Designing an antibody Fv against a Chitinophaga DUF4878 domain-containing protein

The target, a DUF4878 domain-containing protein from Chitinophaga: MKYLILFCFTLLVTNCDAQTSPVNVVKEYLSAIDSFDYVKAKKLLILNDNNLKSLQNIKKASDSMTPSKRAKYLSNKKVYHFKEEKVSAETAKIIATNNQGDFTVAIVFNLKKVGNKWLINDYTSDI

The starting Fv, with VH and VL each numbered sequentially: VH: EVQLQQSGAELVRPGASVKLSCTASGFKYPPPSFHWVKQRPEQGLEWIGRINQLVGETRYAPKFQDKATITADTSSNTAYLQLSSLTSEDTAVYYCTRFILKNNILESYWGQGTTLTVSS VL: DIQMTQTTSSLSASLGDRVTISCRASQDDIFSLNWYQQKPDGTVKLLIYYASNLASGVPSRFSGSGSGTDYSLTISNLEQEDIATYFCQQYYENLITFGGGTKVEIK

Here is the predicted structure of the unmutated complex.
């Protein structure tokens, strides 16, 4: 495995790191969202109506931020912890948690394997 | 179909305690939290607090910190609201509710309400 | 400690009127404000989330606007089924606060 990691060093991340593991897809998706990289985020989703609407809504919200609020958002790096709740050959459920001071936000991701790639089918959190 | 089914009406005396229940069913992607909301007769909605079962956290509005205790039983998908040292101020309808962000789209679900009457 | 103020507790309007309900938050909060409808039978339904997004299944005559501390709900063409009490709601750092409600009656 070390030799494959060295071989996959290039700037092209998607085929070597992100989409061969469901937890890595979730990590890369959250990283992309948190850095306003919606082109990258879109590549990690199954392109169904709900995911496209969700991405549009997220982009709309980020576009309405003032430059000051956007800069603060980028400077506050989020730390996620991941749990593989269920992982099979074709589907996966990953729970991502983020501690925000004295409370914790939880997001449940459901993924499907499409060909040899894991893609996010849907995700749910609460208030 | 999604349901939040609440326990039946309660008639209790001042000074007693009561425990109300809310059972969830039919959620395809169940959120981990239950919320409780109070509504006195002819008055507005007041958020009491929530329990998040996934992370084991409860949070209360300051007004209810010493009045309410929220618990849950994951195996039966049931949340509970215990109210202590009851007074006439506790006479109200109590709602349980859940809030879901499904692909960042907000949905809310409300139980039918439980009427609590505190009467001497 | 967040307070939500709806200064109008009750209003009467005619069918077809444009009705605007106001809500003021005690603290600045962007895109966290929601609007709920409670029918006379007690049924509660989400209308607007994040200040201006229409919830699923809600008629397009409902709209929300505002930012910072000042928000409003507008019913562009009041209908009989719109007899209800309307609540604004904010969440901030996992605390939820409702406004006092505005009861809408048909005159």
């Amino acid at each position: 495995m070390k030799y494959l990691i060295l071989f996959c060093f290039t700037l092209l991340v998607t085929n070597c790191d992100a989409q061969t593991s469901p937890v890595n897809v979730v990590k890369e998706y959250l990283s992309a969202i948190d850095s306003f990289d919606y082109v990258k985020a879109k590549k990690l989703l199954i392109l169904n109506d709900n995911n496209l609407k969700s991405l549009q809504n997220i982009k709309k919200a980020s576009d309405s931020m003032t430059p000051s609020k956007r800069a603060k958002y980028l400077s506050n790096k989020k730390v996620y912890h991941f749990k593989e709740e269920k992982v099979s050959a074709e589907t996966a459920k990953i729970i991502a948690t983020n501690n925000q001071g004295d409370f914790t936000v939880a997001i449940v991701f459901n993924l499907k394997k499409v060909g040899n790639k894991w893609l996010i089918n849907d995700y749910t959190s609460d208030i | 179909e999604v349901q939040l089914q609440q326990s039946g009406a309660e008639l209790v005396r001042p000074g007693a305690s009561v425990k109300l229940s809310c059972t969830a069913s039919g959620f395809k992607y169940p959120p981990p939290s239950f919320h409780w909301v109070k509504q006195r007769p002819e008055q507005g909605l007041e958020w009491i607090g929530r329990i998040n079962q996934l992370v084991g956290e409860t949070r209360y509005a300051p007004k209810f910190q010493d009045k309410a205790t929220i618990t849950a039983d994951t195996s039966s998908n049931t949340a509970y609201l215990q109210l202590s040292s009851l007074t006439s101020e506790d006479t109200a309808v109590y709602y349980c509710t859940r809030f879901i962000l499904k692909n960042n789209i907000l949905e809310s679900y409300w139980g039918q309400g439980t009427t609590l009457t505190v009467s001497s | 400690d967040i307070q939500m103020t709806q200064t109008t507790s009750s209003l009467s309007a005619s069918l077809g009127d444009r009705v605007t309900i106001s809500c003021r938050a005690s603290q600045d909060d962007i895109f966290s404000l929601n609007w709920y409808q409670q029918k006379p039978d007690g049924t509660v339904k989400l209308l607007i989330y994040y200040a201006s997004n229409l919830a699923s299944g809600v008629p397009s005559r409902f709209s929300g606007s505002g930012s910072g501390t000042d928000y409003s709900l507008t019913i562009s063409n009041l209908e009989q089924e719109d007899i209800a009490t309307y609540f604004c709601q904010q969440y901030y750092e996992n605390l939820i606060t409702f406004g006092g409600g505005t009861k809408v009656e048909i005159k």

All structures and binding changes here came from a prediction model's assessment of each variant, and none was measured.

1. With VH Val55Ile/VH Lys102Leu/VL Asn94Leu, the predicted interaction with the target suffered. VH Ile55 still lay against target Thr104, and VL Leu94 against target Phe103. The clearest change was at VH 102, where leucine gave up lysine's salt bridge to target Asp122 and only grazed the surface, though any of the mutations could have been responsible.

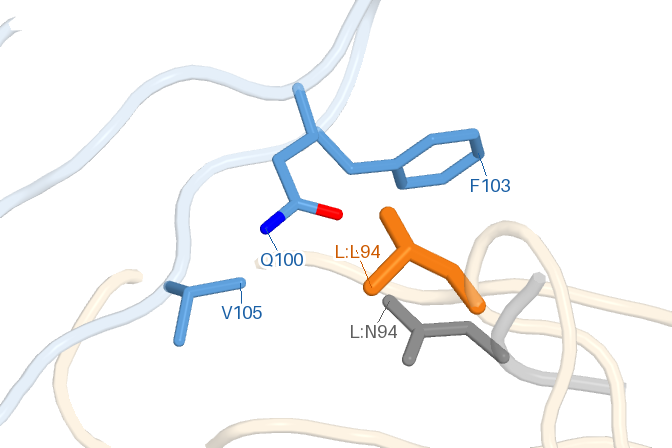
VL Asn94Leu near target Gln100, Phe103 and Val105, with the old side chain in gray, the new one in orange and target residues in blue. Dashes in these pictures mark polar contacts in a single prediction; the text goes by what most predictions agree on, which may be fewer bonds.

2. Relative to the baseline, still the starting Fv, VH Tyr29Ser/VH Pro31Gly/VL Tyr91Gln made an equivalent predicted binder. The smaller VH residues nearly lost touch with target Thr124 and Asp126, while VL Gln91 kept tyrosine's contact with target Ile127. A new backbone hydrogen bond between VH Phe99 and Ile127 may have compensated. The mutations were not kept.

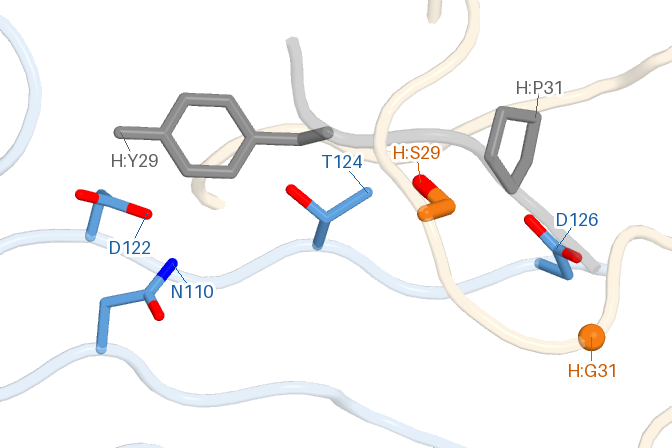
VH Tyr29Ser/VH Pro31Gly with target Asn110, Asp122, Thr124 and Asp126.

3. Incorporating VH Tyr29His/VL Asn94Met left predicted affinity about the same, and the baseline stood. VH His29 let go of target Thr124, while the flexible, nonpolar VL Met94 reached target Val105 as well as Phe103. The VH Lys102 salt bridge vanished here and in step 2 without a net penalty, suggesting it was dispensable.

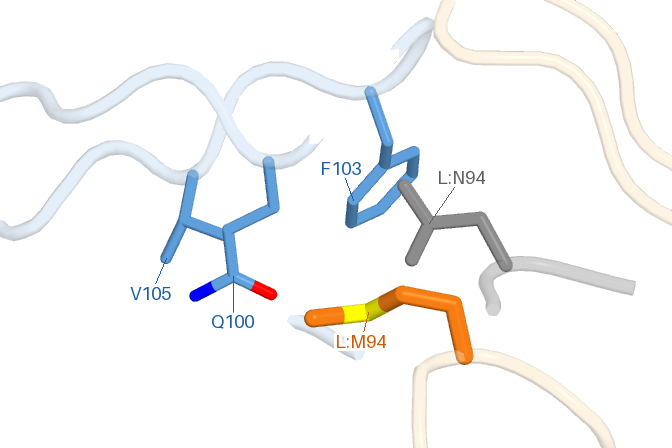
VL Asn94Met beside target Gln100, Phe103 and Val105.

4. The VH Glu57His/VH Leu106Phe/VL Phe31Trp variant's modelled grip was looser than before, so it was dropped. VH Glu57 had hydrogen-bonded to both the side chain and backbone of target Thr104; histidine lost the backbone bond and leaned on target Phe103. VH Phe106 reached target Ile127, and VL Trp31 brushed target Gln100. The added aromatic contact may have been a poor trade for a well-placed polar bond.

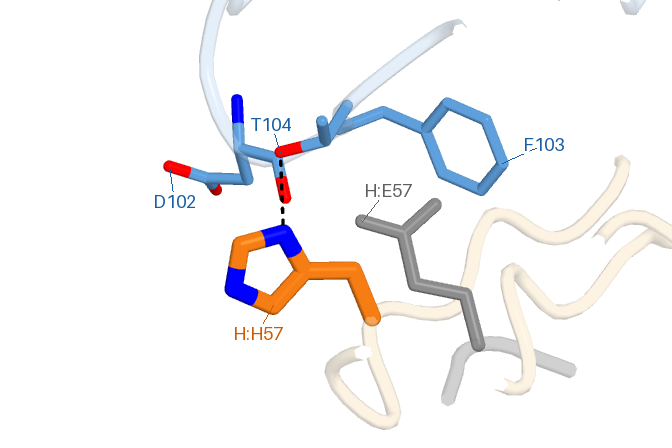
VH Glu57His with target Asp102, Phe103 and Thr104.

5. For VH Asn103Lys/VL Tyr91Arg, predicted binding moved sharply downward, and the pair was discarded. In the baseline, VH Asn103 nestled among target Asn50, Asp122 and Tyr123, hydrogen-bonding to Asn51, Ser54 and the Tyr123 backbone, while VL Tyr91 rested on target Ile127. Long, charged side chains plausibly suited neither site, but the variant could not be placed reliably enough to tell.

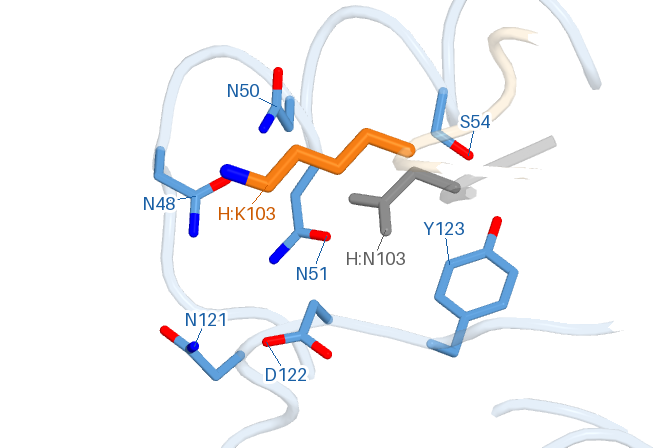
VH Asn103Lys, laid onto the earlier design's pose, among target Asn50, Asn51, Ser54, Asp122 and Tyr123.

6. With VH Pro32Asn/VH Leu101Asp/VL Asn53Gln, the computed interaction was essentially unaffected, and the baseline stayed. VH Asp101 lost leucine's packing on target Ile127 but kept the backbone hydrogen bond to Ser125, which needs no particular side chain. VH Asn32 gained a backbone bond to target Asp126, and the longer VL Gln53 hydrogen-bonded to target Asn57. Gains and losses apparently balanced.

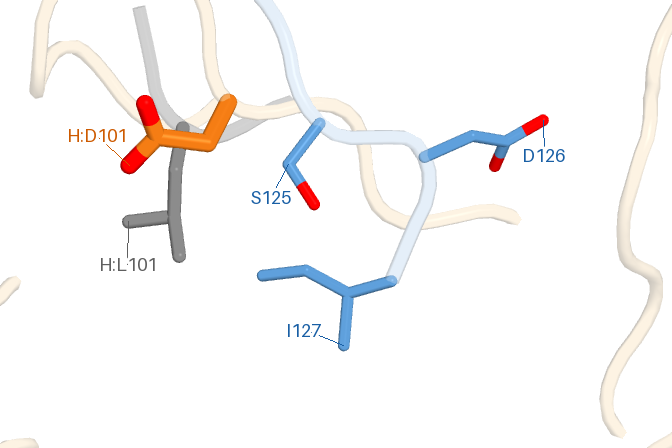
VH Leu101Asp alongside target Ser125, Asp126 and Ile127.

7. Compared with the baseline, VH Pro32Ile/VL Ser52Asp made a better predicted binder and became the new baseline. Unlike proline, isoleucine has a backbone NH to donate, and VH Ile32 added a backbone hydrogen bond to target Asp126 while still packing against it. VL Asp52 formed a salt bridge with target Lys60, where serine had made no lasting contact. VH Tyr29 also gained a hydrogen bond to target Asn110. Either mutation could have driven the improvement.

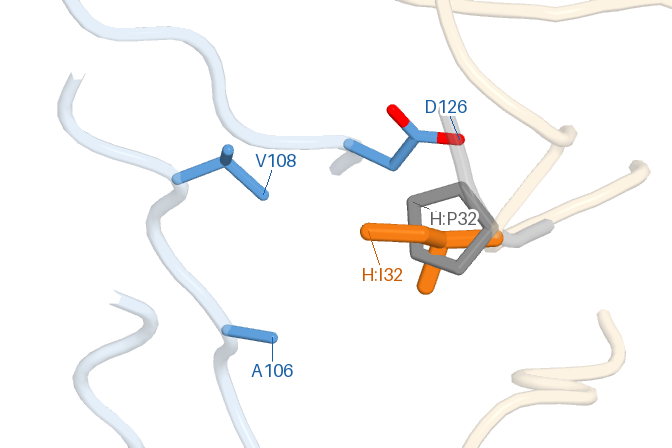
VH Pro32Ile with target Ala106, Val108 and Asp126.

8. Adding VH Ile100Ser/VL Asp28Tyr/VL Phe31Asp reduced predicted affinity, and none was retained. VH 100 only skimmed target residues 124 to 126 before and after, while VL Tyr28 gained contact with target Thr66. VL Phe31, which now lay against target Lys60 and Ala61, exchanged that packing for a salt bridge to Lys69. An exposed charge pair often yields little because water competes for both partners, which may have mattered here.

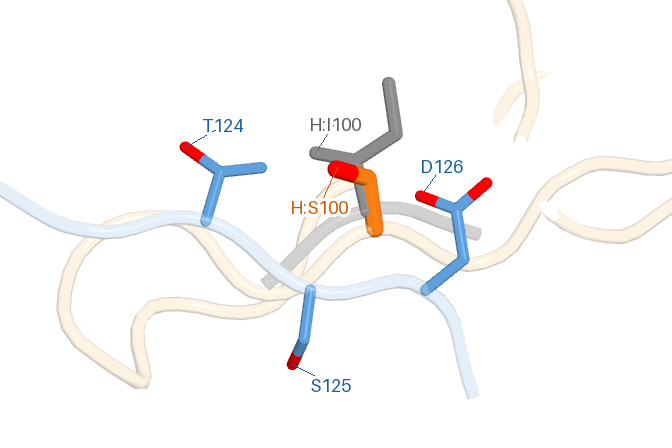
VH Ile100Ser next to target Thr124, Ser125 and Asp126.

9. The VH Phe99Leu/VL Asp52Tyr variant was predicted to hold the target more loosely and was set aside. VH Leu99 preserved phenylalanine's packing and backbone hydrogen bond with target Ile127. VL Tyr52, however, abandoned the salt bridge to target Lys60 and merely brushed Ser64, making the lost charge pair the likelier cause.

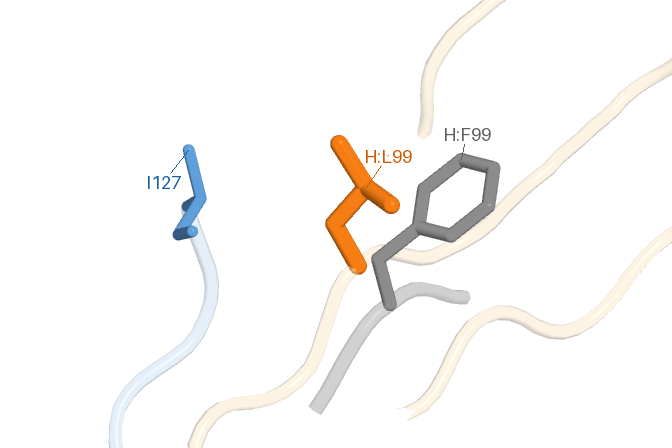
VH Phe99Leu beside target Ile127.

10. For VH Ser33Thr/VH Asn104Leu/VL Asp29Asn, predicted binding moved in neither direction, leaving the baseline in place. VH Thr33 engaged target Asp126 just as serine had. The more hydrophobic VH Leu104 touched target Tyr123 in addition to Ile58, but the uncharged VL Asn29 lost contact with target Lys69, perhaps cancelling any benefit.

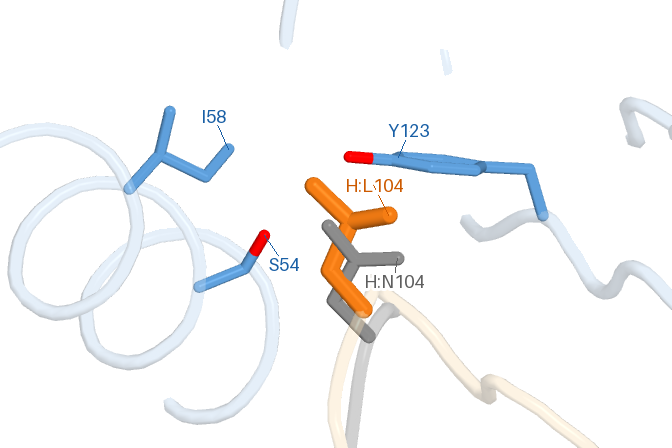
VH Asn104Leu with target Ser54, Ile58 and Tyr123.

11. With VL Phe31Ile/VL Asn94His, the modelled interaction was largely unchanged, and neither was adopted. VL His94, like asparagine, hydrogen-bonded to target Gln100 and packed against Phe103. VL Ile31 lost the ring's contacts with target Lys60 and Ala61 at no evident cost, so lost packing alone probably did not explain step 8.

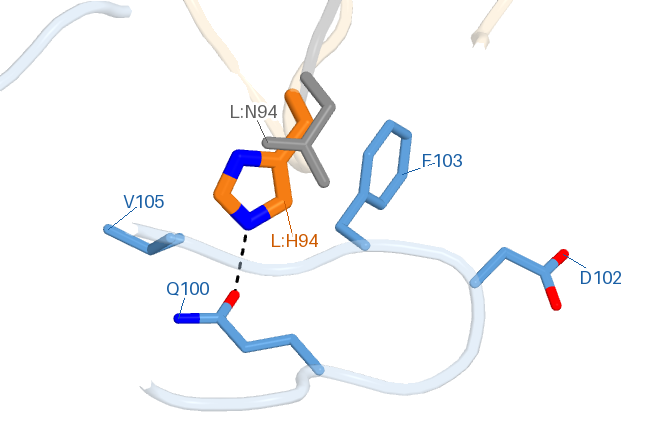
VL Asn94His near target Gln100, Asp102, Phe103 and Val105.

12. Against the baseline, VH Glu57Gln/VH Phe99Glu/VH Asn103Ser made a poorer predicted binder and was dropped. VH Gln57 kept its hydrogen bonds to target Thr104, and VH Glu99 still met target Ile127, though it put a charge beside that nonpolar residue and the chain's acidic end. VH Ser103 preserved asparagine's hydrogen bonds but no longer packed against target Asn50 or Asp122. A charge mismatch or an underfilled site could have explained the decline.

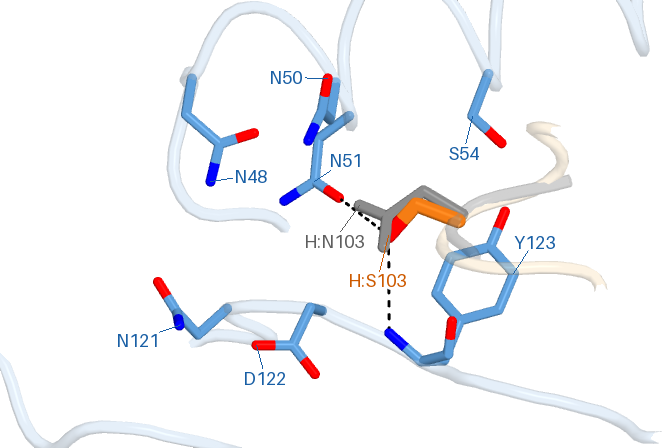
VH Asn103Ser among target Asn50, Asn51, Ser54, Asp122 and Tyr123.

13. Introducing VH Asn104Pro/VL Asn94Leu/VL Ile96Phe boosted predicted affinity, and this became the baseline. Where asparagine had touched target Ile58, VH Pro104 sat against Asn50, Lys53 and Ser54 on the target's helix, possibly also stiffening CDR-H3. The larger VL Phe96 reached target Ile127, which isoleucine had not. VL Leu94 stayed on target Phe103 but lost a hydrogen bond to Gln100. It had also appeared in the weaker step 1 variant, so the other mutations seemed likelier contributors.

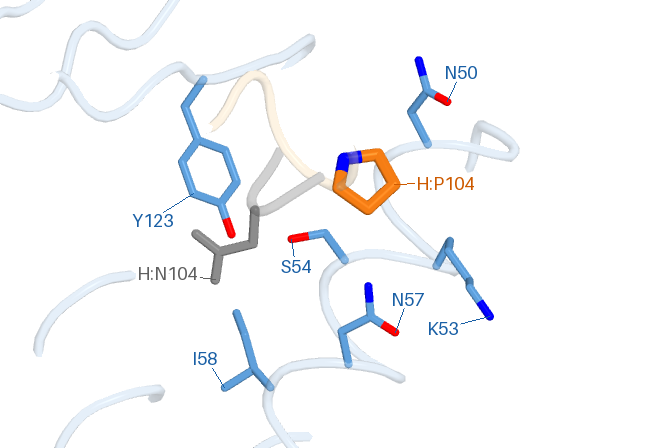
VH Asn104Pro with target Asn50, Lys53, Ser54 and Ile58.

14. The VH Asn103Gly/VL Phe31Asp variant's computed grip was weaker, so the baseline held. VH Gly103 retained only the backbone pairing with target Tyr123, losing the packing there and the hydrogen bond to Ser54. VL Asp31 left target Ala61 and Met65 to pair with Lys69, while VL Asp29 lost its own salt bridge to that lysine. The charge pair had simply changed hands, probably leaving nothing to offset the missing asparagine.

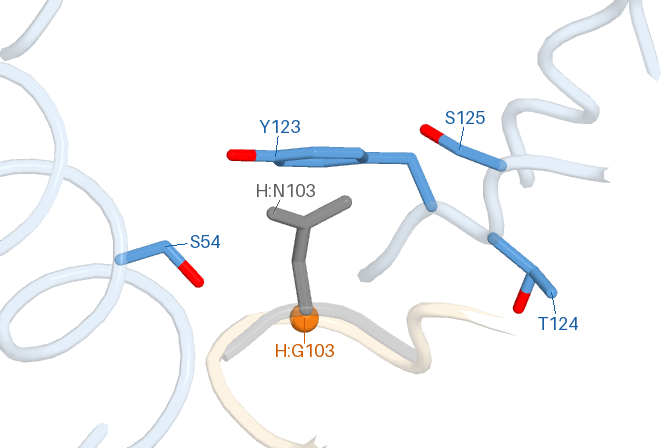
VH Asn103Gly with target Ser54, Tyr123, Thr124 and Ser125.

15. For VH Leu54Asn/VL Tyr92Trp/VL Leu94Ser, predicted binding stayed level, and none was carried forward. VH 54 and VL 92 had hardly touched the target, and their replacements made no stable contact. VL Ser94 remained against target Phe103 and added hydrogen bonds to Gln100, suggesting that this position accepted polar and nonpolar residues alike.

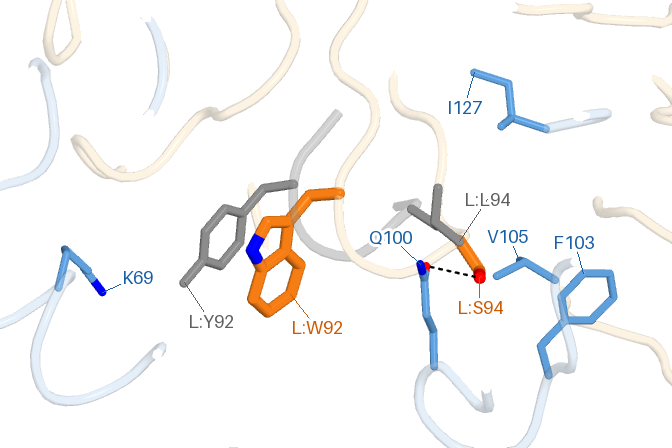
VL Leu94Ser/VL Tyr92Trp with target Lys69, Gln100, Phe103, Val105 and Ile127.

16. With VH Phe99Leu/VH Lys102Asp/VL Glu93Ser, the predicted interaction benefited, and the variant became the baseline. VH Leu99 restored packing on target Ile127 that phenylalanine had lost in step 13. VH Lys102 had by now only grazed the target, whereas the short aspartate hydrogen-bonded to target Thr124. VL 93 made no steady contact in either form. The gain could not be assigned to one mutation, but it supported the idea that VL Asp52Tyr had been the problem in step 9.

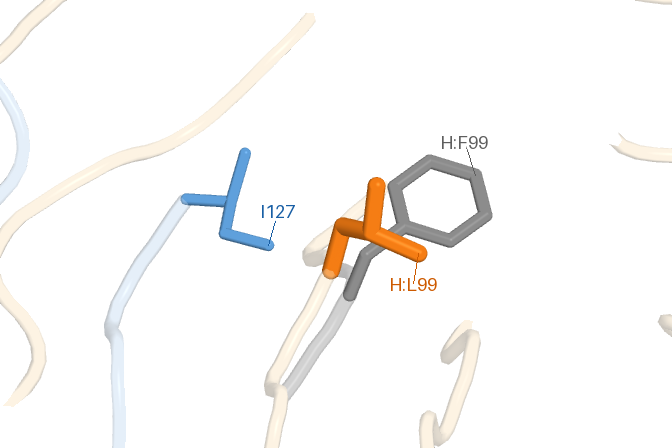
VH Phe99Leu against target Ile127.

17. Relative to the baseline, VH Tyr29His/VH Leu54Val/VH Val55Ile made a far poorer predicted binder and was rejected. VH His29 still packed on target Val108 and Thr124 but lost tyrosine's hydrogen bond to Asn110, a bond not yet present when histidine was tolerated in step 3. VH Val54 lost only faint contacts. VH Ile55 stayed on target Thr104, but nearby VH Asn52 lost its bond to that residue's backbone. These modest changes did not fully explain so large a drop.

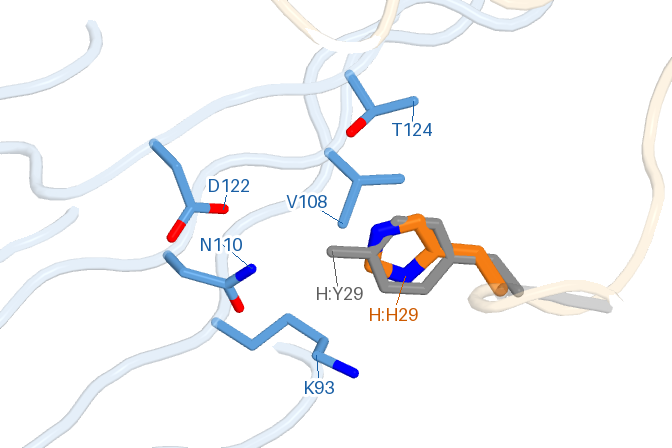
VH Tyr29His with target Val108, Asn110 and Thr124.

The best design came from step 16 and was predicted to bind far better than the start, with a confidently modelled interface. It carried VH Pro32Ile/Phe99Leu/Lys102Asp/Asn104Pro and VL Ser52Asp/Glu93Ser/Asn94Leu/Ile96Phe.

Its sequence: VH: EVQLQQSGAELVRPGASVKLSCTASGFKYPPISFHWVKQRPEQGLEWIGRINQLVGETRYAPKFQDKATITADTSSNTAYLQLSSLTSEDTAVYYCTRLILDNPILESYWGQGTTLTVSS VL: DIQMTQTTSSLSASLGDRVTISCRASQDDIFSLNWYQQKPDGTVKLLIYYADNLASGVPSRFSGSGSGTDYSLTISNLEQEDIATYFCQQYYSLLFTFGGGTKVEIK

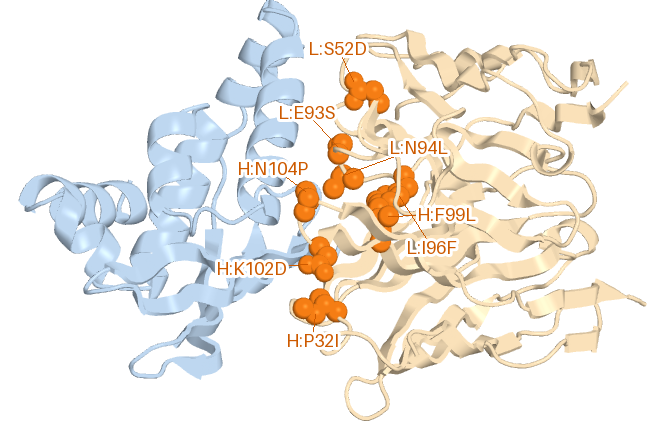
The final complex, with the target in pale blue, the binder in pale orange and side chains that differ from the start as orange spheres.

The predictions favored a binder built around the target's C-terminal stretch, Tyr123 to Ile127. VH 99, 101 and 103 paired with its backbone, while VH Ile32, Ser33 and Arg98 held Asp126. The favored side chains were leucine at VH 99 and an aromatic at VL 91 against target Ile127, aspartate at VH 102 for Thr124, and asparagine at VH 103 between Tyr123 and Ser54, followed by a compact proline against the helix.

Around that core, the predictions favored VH Tyr29 reaching target Asn110, VH Glu57 bonding to Thr104, VL Phe96 against Phe103, and VL Asp52 opposite Lys60. VL 94 tolerated varied chemistry. The changes to avoid were replacing VH Asn103 or Glu57, removing the charge at VL 52, and introducing aspartate at VL 31 or isoleucine at VH 55. Every variant carrying one of these was predicted to bind worse, although each was tried only alongside other mutations.